The target is an HTH TetR-type domain-containing protein. Its binding site is a largely helical surface, with nonpolar side chains bordered by charged residues and loops.

Target sequence: MARKKEIDKQRILDAAYKLAVRGGIESLTARNIAKAVNCSTQPIYLEFENMQDLRNQVLARISDELKSNTLQQNFTGEPLIDLDLSYLYFAKEHVDLFRAMFVDCKFGNQMIVDTLMGLGLEKFKQQFDAEQFSEERLNHIVISNWIAATGLATLLINKMANFTQAQMISVLKAQIHEAMLNDRLTNVEENPLFAADSDASLEERLG

Starting minibinder sequence: RIRRERRERFRRIKRRALRVIDSHDPFLRSILERALRIIREKTTNFRERIFLLEFAEFLVSFLEREREER

Predicted structure:
Amino acid sequence: MARKKEIDKQRILDAAYKLAVRGGIESLTARNIAKAVNCSTQPIYLEFENMQDLRNQVLARISDELKSNTLQQNFTGEPLIDLDLSYLYFAKEHVDLFRAMFVDCKFGNQMIVDTLMGLGLEKFKQQFDAEQFSEERLNHIVISNWIAATGLATLLINKMANFTQAQMISVLKAQIHEAMLNDRLTNVEENPLFAADSDASLEERLG
Amino acid sequence: RIRRERRERFRRIKRRALRVIDSHDPFLRSILERALRIIREKTTNFRERIFLLEFAEFLVSFLEREREER
Repeated sequence: MARKKEIDKQRILDAAYKLAVRGGIESLTARNIAKAVNCSTQPIYLEFENMQDLRNQVLARISDELKSNTLQQNFTGEPLIDLDLSYLYFAKEHVDLFRAMFVDCKFGNQMIVDTLMGLGLEKFKQQFDAEQFSEERLNHIVISNWIAATGLATLLINKMANFTQAQMISVLKAQIHEAMLNDRLTNVEENPLFAADSDASLEERLG
Repeated sequence: RIRRERRERFRRIKRRALRVIDSHDPFLRSILERALRIIREKTTNFRERIFLLEFAEFLVSFLEREREER
């Protein structure tokens, strides 16, 4: 009985995770999850405080998978470059999930972005002499690197360019070098990628 | 206005790209030109275009520095 209840919660979370990976966090409704598990909606509300709690647990699982496995692949032995390459290959393999998580921010997923920024800072410190930079400067370097990697990913996932791994490494190294020499993100809070009201209107899409 | 500021930034990056047209790295130059064309033609969603704009700025800055160091 207790083991059966534990499996039921885990089954609900597993089904919700698969739904989010395939259809985005917006597909996480009690009805959709209940259908996927083949149960009524009552067990979902018994195991989770609310749908937001369920969403948060799904996001935490996605973040853990990214941090512990997906973004830990080895290619060059250079920690930050390998993080960037892992990120690019994830984008190519999981286009819809990548867009939802990192481009469109459909998940409302500051937790996932914060996880990636923390990992980027860790990898930068492993590869470079971070002591020469202030904490604010380090954050700007890591954010700039993520933005550039996402721009490169956008070209790849939209089939607008093909890159060998060597070409991707060359671009990433050029970007990291430039970010260390020039701070282009002096106003991160006002960047449209991070602004509080970041939804684009039709007029902004035309600009 | 934010939209006018983005258009002015885009035009500035295009002008800077012209000054590095003779760069030693034809691959990076071609990627810069492709990114700028996509932004102008709006063939991707808005946030993807903003990521590409930031990426283009890093590319042009790198190519400018490479030219100056020659």

The 70-residue binder has three helices and meets the target mainly through helices 2 and 3. Every structure and binding outcome here is a computer prediction, not a measurement.

## Candidate 1: Along helix 3

Problem: What happens when the starting binder takes R47M, L52Y and F55I together?

Solution: The combination is computed to be strongly unfavorable. Originally, binder Arg47 hydrogen-bonds to the backbone of target Val103, while Leu52 and Phe55 cover the target helix around Gly151. Tyrosine may crowd that surface and isoleucine underfill it, but the candidate cannot be placed reliably, so its contacts are unknown.

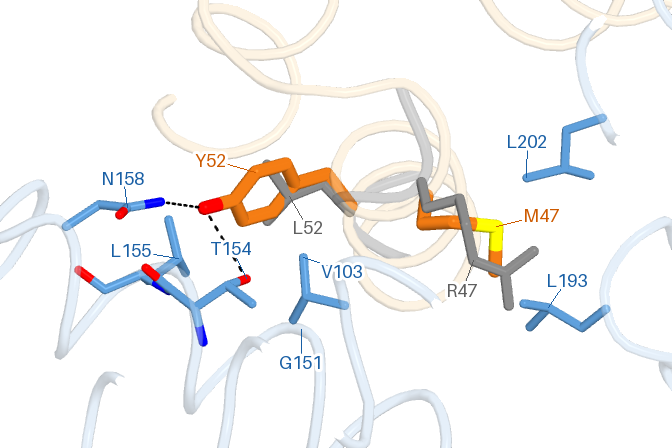
R47M and L52Y near target Val103, Gly151 and Leu155, with old side chains gray, new ones orange and target residues blue. Dashes in these pictures mark polar contacts in a single prediction; the text goes by what most predictions agree on, which may be fewer bonds.

## Candidate 2: Positions 47 and 51

Problem: How does helix 3 respond to the smaller side chains of R47A and F51I?

Solution: This pair is computed to be unfavorable. Binder Ala47 still touches target Val103 but loses the hydrogen bond. Ile51 keeps target Thr150 and Leu193, giving up the ring's contacts with Val103, Trp146 and Ile147. Either loss could account for the result.

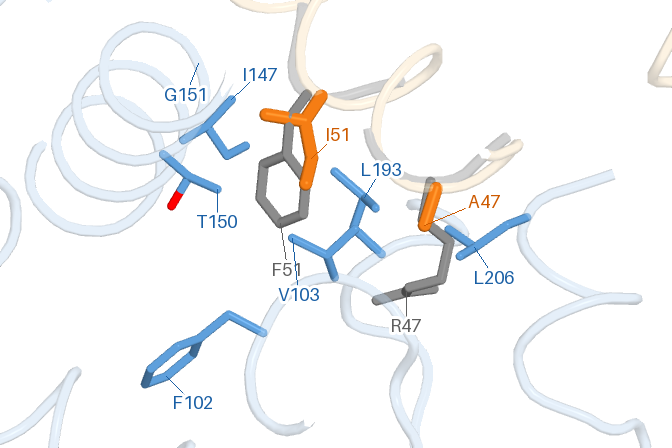
F51I and R47A beside target Val103, Ile147, Thr150 and Leu193.

## Candidate 3: Two arginines

Problem: What do R47I and R65K do, toward opposite ends of helix 3?

Solution: The computed effect is unfavorable. Binder Ile47 retains only packing against target Val103. Lys65, still positive, preserves the salt bridge to target Glu178 but loses Leu181. Both positions give up contacts, so neither can be singled out.

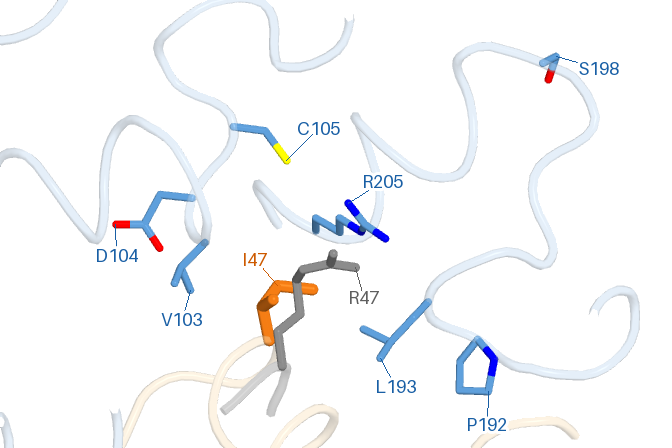
R47I with target Val103, Asp104 and Leu193.

## Candidate 4: Serine at 62

Problem: Suppose F62S removes a ring late in helix 3. What follows?

Solution: It is computed to be neutral, and the starting design remains the current lead. Binder Phe62 rests on target Ala174, whereas serine only grazes Ala174 and Glu178. The ring apparently contributes little in this design.

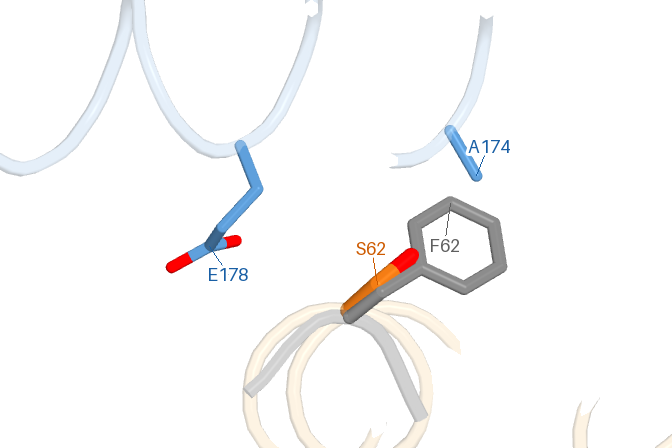
F62S opposite target Ala174 and Glu178.

## Candidate 5: Tyrosine at 46

Problem: Does it matter if F46Y adds a hydroxyl early in helix 3?

Solution: Predicted binding is about unchanged. Binder Phe46 lies against target Glu204 and Arg205, while tyrosine merely brushes Pro192 and Leu206. Elsewhere, binder Glu57 gains contact with target Arg184. The original packing seems dispensable, but the replacement is not kept.

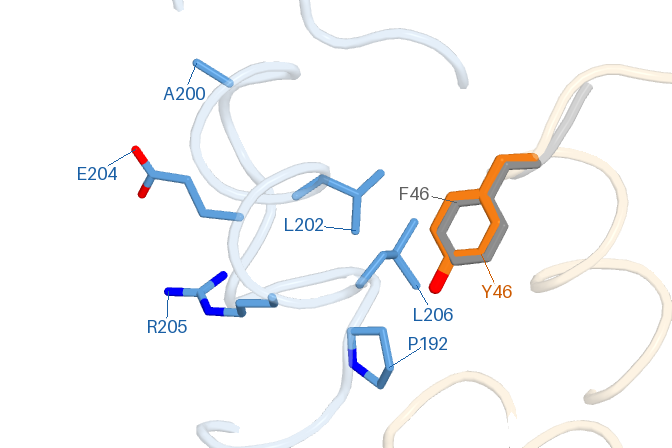
F46Y among target Pro192, Glu204, Arg205 and Leu206.

## Candidate 6: Positions 7 and 27

Problem: What should we expect from R7I in helix 1 with F27Y in helix 2?

Solution: Together they are computed to be neutral, and neither is retained. Binder position 7 has no lasting target contact in either form. Tyr27 preserves the ring's packing against target Phe163 and Gln167 and adds Val171, so an extra contact need not improve a design.

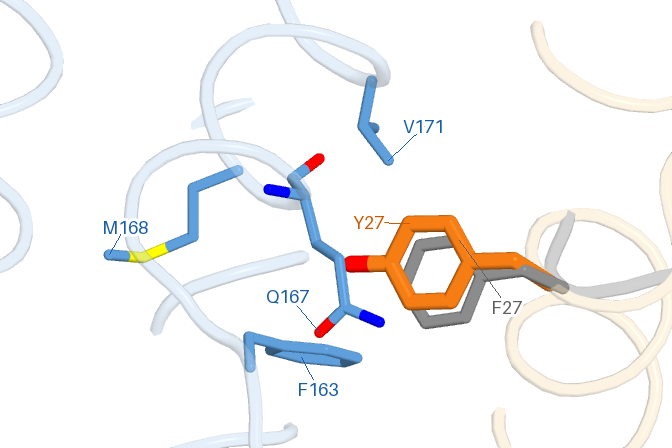
F27Y alongside target Phe163, Gln167 and Val171.

## Candidate 7: Two aromatic replacements

Problem: How does the binder fare with I38F in helix 2 and F62Y in helix 3?

Solution: This candidate is computed to be favorable and becomes the current lead. Binder Ile38 touches target Met160, and the larger Phe38 reaches Asn158 as well. Tyr62 stays on target Ala174. Broader coverage by the ring at 38 is a plausible explanation, though the two replacements are not tested separately.

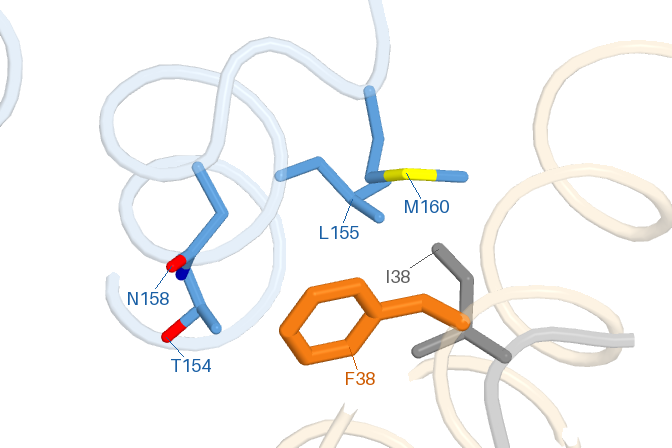
I38F next to target Thr154, Leu155, Asn158 and Met160.

## Candidate 8: Three leucines

Problem: What comes of A35L in helix 2, plus I50L and Y62L in helix 3?

Solution: The trio is computed to be unfavorable. Binder Leu35 meets target Leu155 just as alanine does, Leu50 adds target Pro192, and Leu62 scarcely reaches target Ala174. Binder Leu28 and Arg65 also lose packing. Extra bulk at 35 might nudge the helices, or the ring at 62 might matter in this lead.

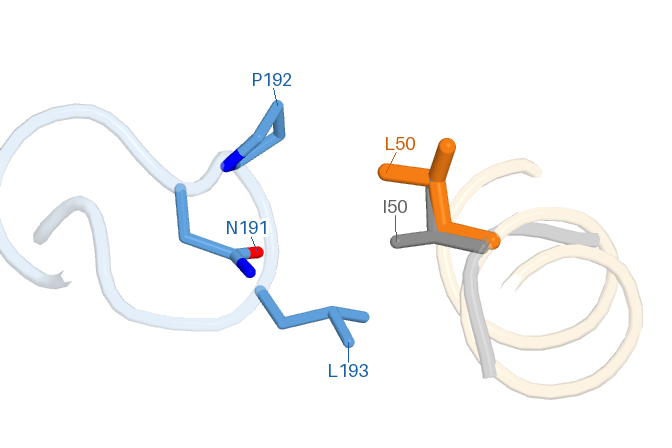
I50L near target Asn191, Pro192 and Leu193.

## Candidate 9: Positions 31 and 47

Problem: Where does I31V in helix 2, paired with R47L in helix 3, leave us?

Solution: The computed outcome is neutral, so the current lead stays. Binder Val31 keeps target Phe163 and adds Val171. Leu47 makes only glancing contacts and loses arginine's backbone hydrogen bond, which in this lead goes to target Phe102. A gain at one position may be masking a loss at the other.

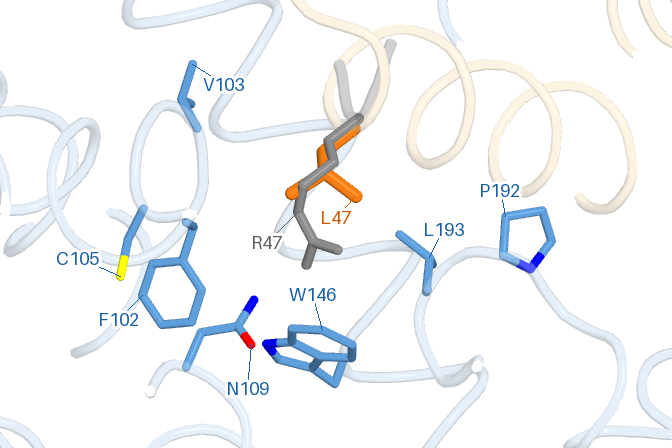
R47L beside target Phe102, Val103, Cys105 and Leu193.

## Candidate 10: Leucine at 50

Problem: What does I50L do on its own in helix 3?

Solution: Alone, it is computed to be neutral and is set aside. Leucine keeps isoleucine's contact with target Leu193 and adds Pro192, so this loop seems to accept either shape. That points to A35L, Y62L or the combination as the trouble in candidate 8.

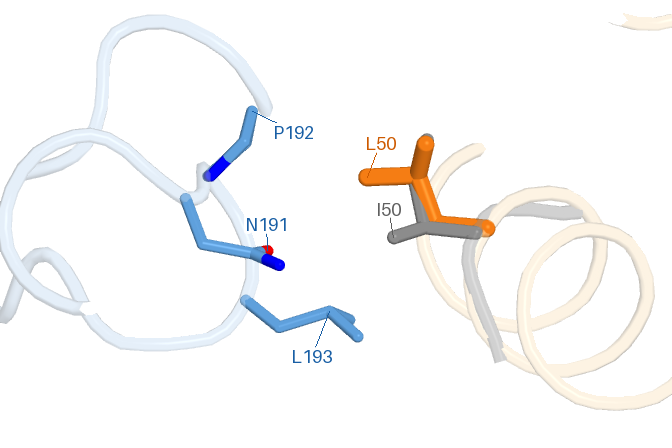
I50L with target residues Asn191, Pro192 and Leu193.

## Candidate 11: Proline and threonine

Problem: Now take R3P in helix 1 and F58T in helix 3. What is the result?

Solution: The pair is computed to be favorable, and both carry forward. Binder Pro3 gives up arginine's hydrogen bond to the backbone of target Gly207. Thr58 loses the ring's contacts with target Ser144 and Ala179, but keeps Gln175, adds Glu178 and hydrogen-bonds to Arg184. Binder Glu54 also gains a backbone hydrogen bond with that arginine, while Ser61 loses its bond to it. A small hydroxyl side chain may suit this polar patch, although proline's share is unknown.

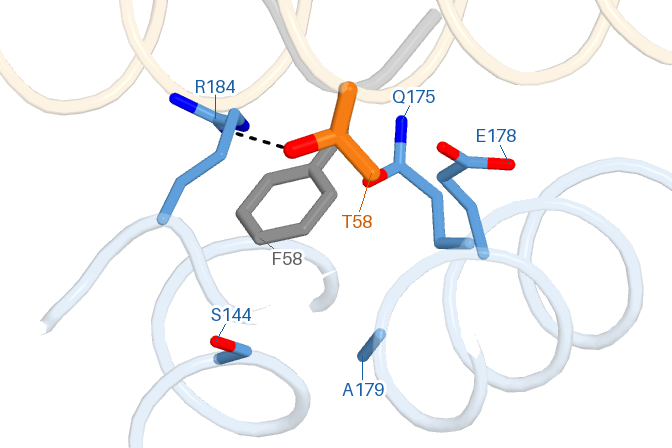
F58T among target Ser144, Gln175, Glu178 and Arg184.

## Candidate 12: Three positive residues

Problem: What happens with R34I in helix 2 and the loop replacements R1G and K42E?

Solution: Computed to be favorable, this set becomes the current lead. Binder position 34 trades a hydrogen bond to the backbone of target Met160 for nonpolar packing against Leu155 and Met160. Glu42 loses lysine's contact with that methionine, position 1 has no stable contact either way, and binder Arg6 gains a salt bridge to target Glu203. The hydrophobic match may help, but so may the binder's reduced positive charge.

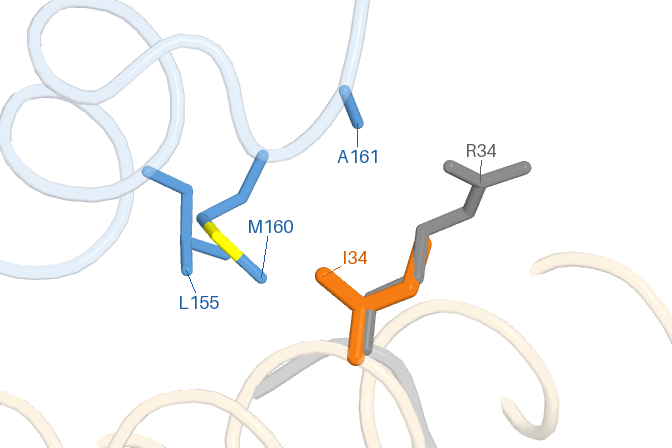
R34I by target Leu155, Met160 and Ala161.

## Candidate 13: Leucine at 55

Problem: How does F55L, midway along helix 3, compare with the current lead?

Solution: It is computed to be unfavorable. Binder Phe55 spans target Ala148, Gly151, Leu152, Val171 and Gln175, while leucine keeps only Ala148 and Gly151. A backbone hydrogen bond with Gln175 also disappears. The target's small alanine and glycine probably leave a hollow that a broad ring fills more completely.

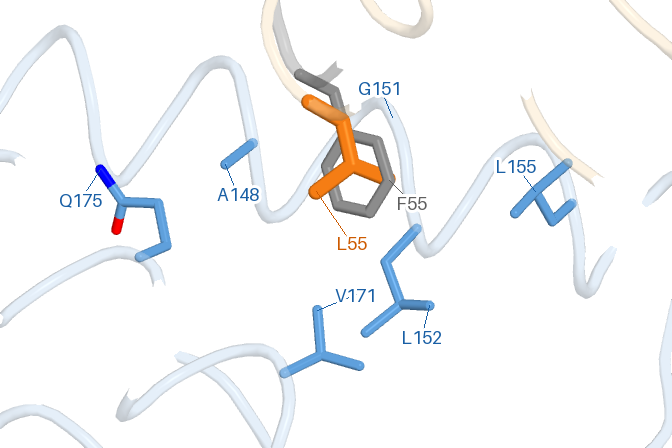
F55L amid target Ala148, Gly151, Leu152, Val171 and Gln175.

## Candidate 14: Positions 28 and 52

Problem: What would you predict for L28V in helix 2 with L52E in helix 3?

Solution: The computed result is strongly unfavorable. Binder Val28 maintains the contact with target Val171. Glu52, however, exchanges leucine's packing against target Gly151, Thr154 and Leu155 for a hydrogen bond to Thr154, and the binder shifts position. Placing a charge on this largely nonpolar surface is the likelier cause, though L28V may contribute.

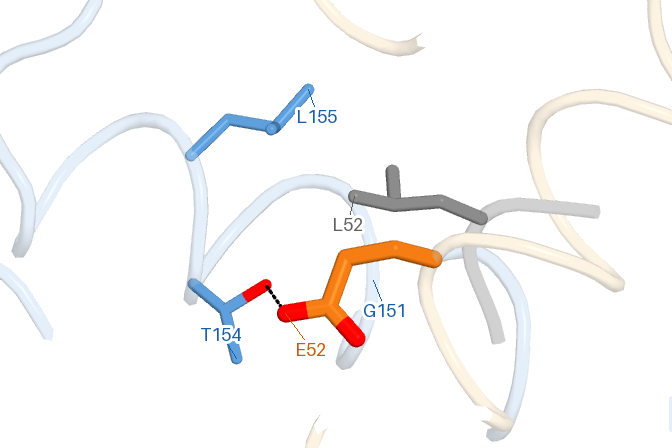
L52E facing target Gly151, Thr154 and Leu155.

## Candidate 15: Positions 25, 28 and 65

Problem: Consider D25T in a loop, L28Q in helix 2 and R65H in helix 3. How do they fare?

Solution: They are computed to be strongly unfavorable. Binder Thr25 loses a faint contact with target Ser170, and Gln28 hydrogen-bonds to that serine instead of packing against Val171. His65 reduces the salt bridge with target Glu178 to a hydrogen bond and loses Leu181. The new hydrogen bonds seem not to repay the lost packing and charge pairing, but each replacement's share is unresolved.

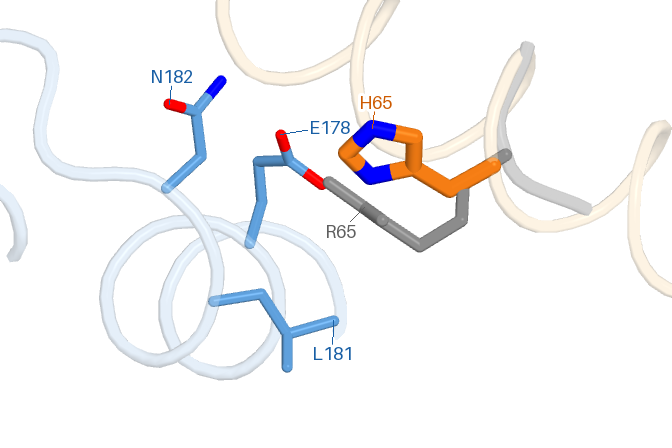
R65H near target Glu178, Leu181 and Asn182.

## Candidate 16: Valine at 31

Problem: What does I31V do by itself in helix 2?

Solution: The replacement is computed to be favorable and is kept. Both side chains touch target Phe163 and Val171, and binder Arg6 loses its salt bridge, so the contacts do not explain the gain. The result fits the idea that R47L offsets a benefit in candidate 9, although that candidate starts from a different lead.

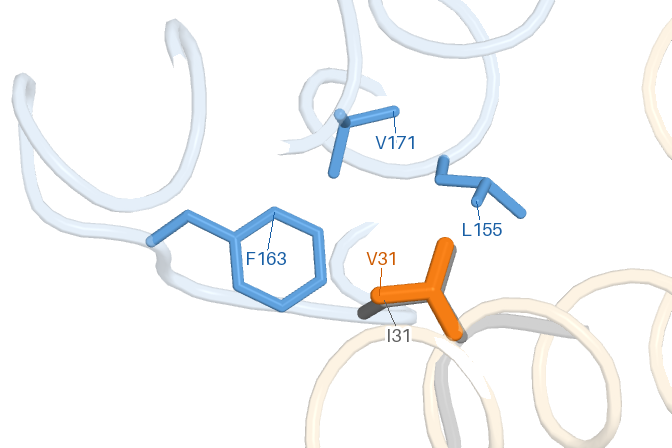
I31V beside target Leu155, Phe163 and Val171.

## What this target wants

Candidate 16 is the best design overall, with predicted binding far more favorable than the starting binder's. It carries R1G, R3P, I31V, R34I, I38F, K42E, F58T and F62Y.

Final sequence: GIPRERRERFRRIKRRALRVIDSHDPFLRSVLEIALRFIREETTNFRERIFLLEFAETLVSYLEREREER

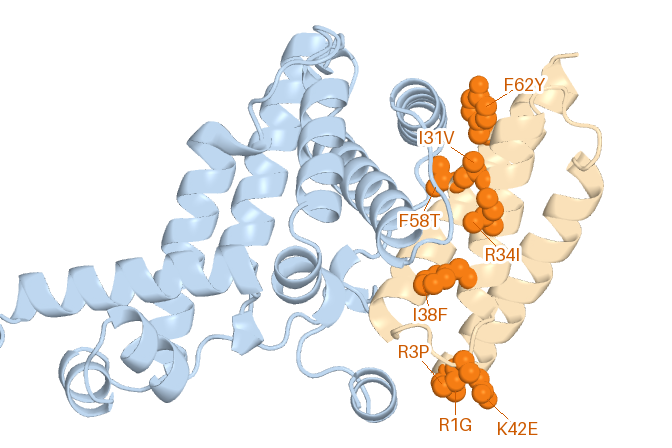
The whole final complex, with the target pale blue, the binder pale orange and side chains that differ from the start as orange spheres.

The predictions favor a hydrophobic center on binder helix 3, covering the target from Trp146 to Leu155. The clearest case is the aromatic ring of binder Phe55, while support for Phe51 and Leu52 comes from combined replacements. On helix 2, they favor nonpolar Leu28 and compact Val31 against target Val171, and designs that set Ile34 and Phe38 against target Leu155 and Met160.

Around this center, the favored designs use polar side chains: binder Arg47 bonds to the target backbone, Thr58 to target Arg184, and Arg65 to target Glu178. Binder Glu48 and Glu54 pair with target Arg99 and Arg184, though neither is varied. Binder positions 27, 46 and 50 appear to tolerate conservative replacements.

The predictions weigh against shrinking the central rings, putting charged or polar side chains at binder positions 52 and 28, and giving up the arginines at 47 and 65. Above all, they favor keeping the nonpolar packing intact and placing hydrogen bonds around its edge.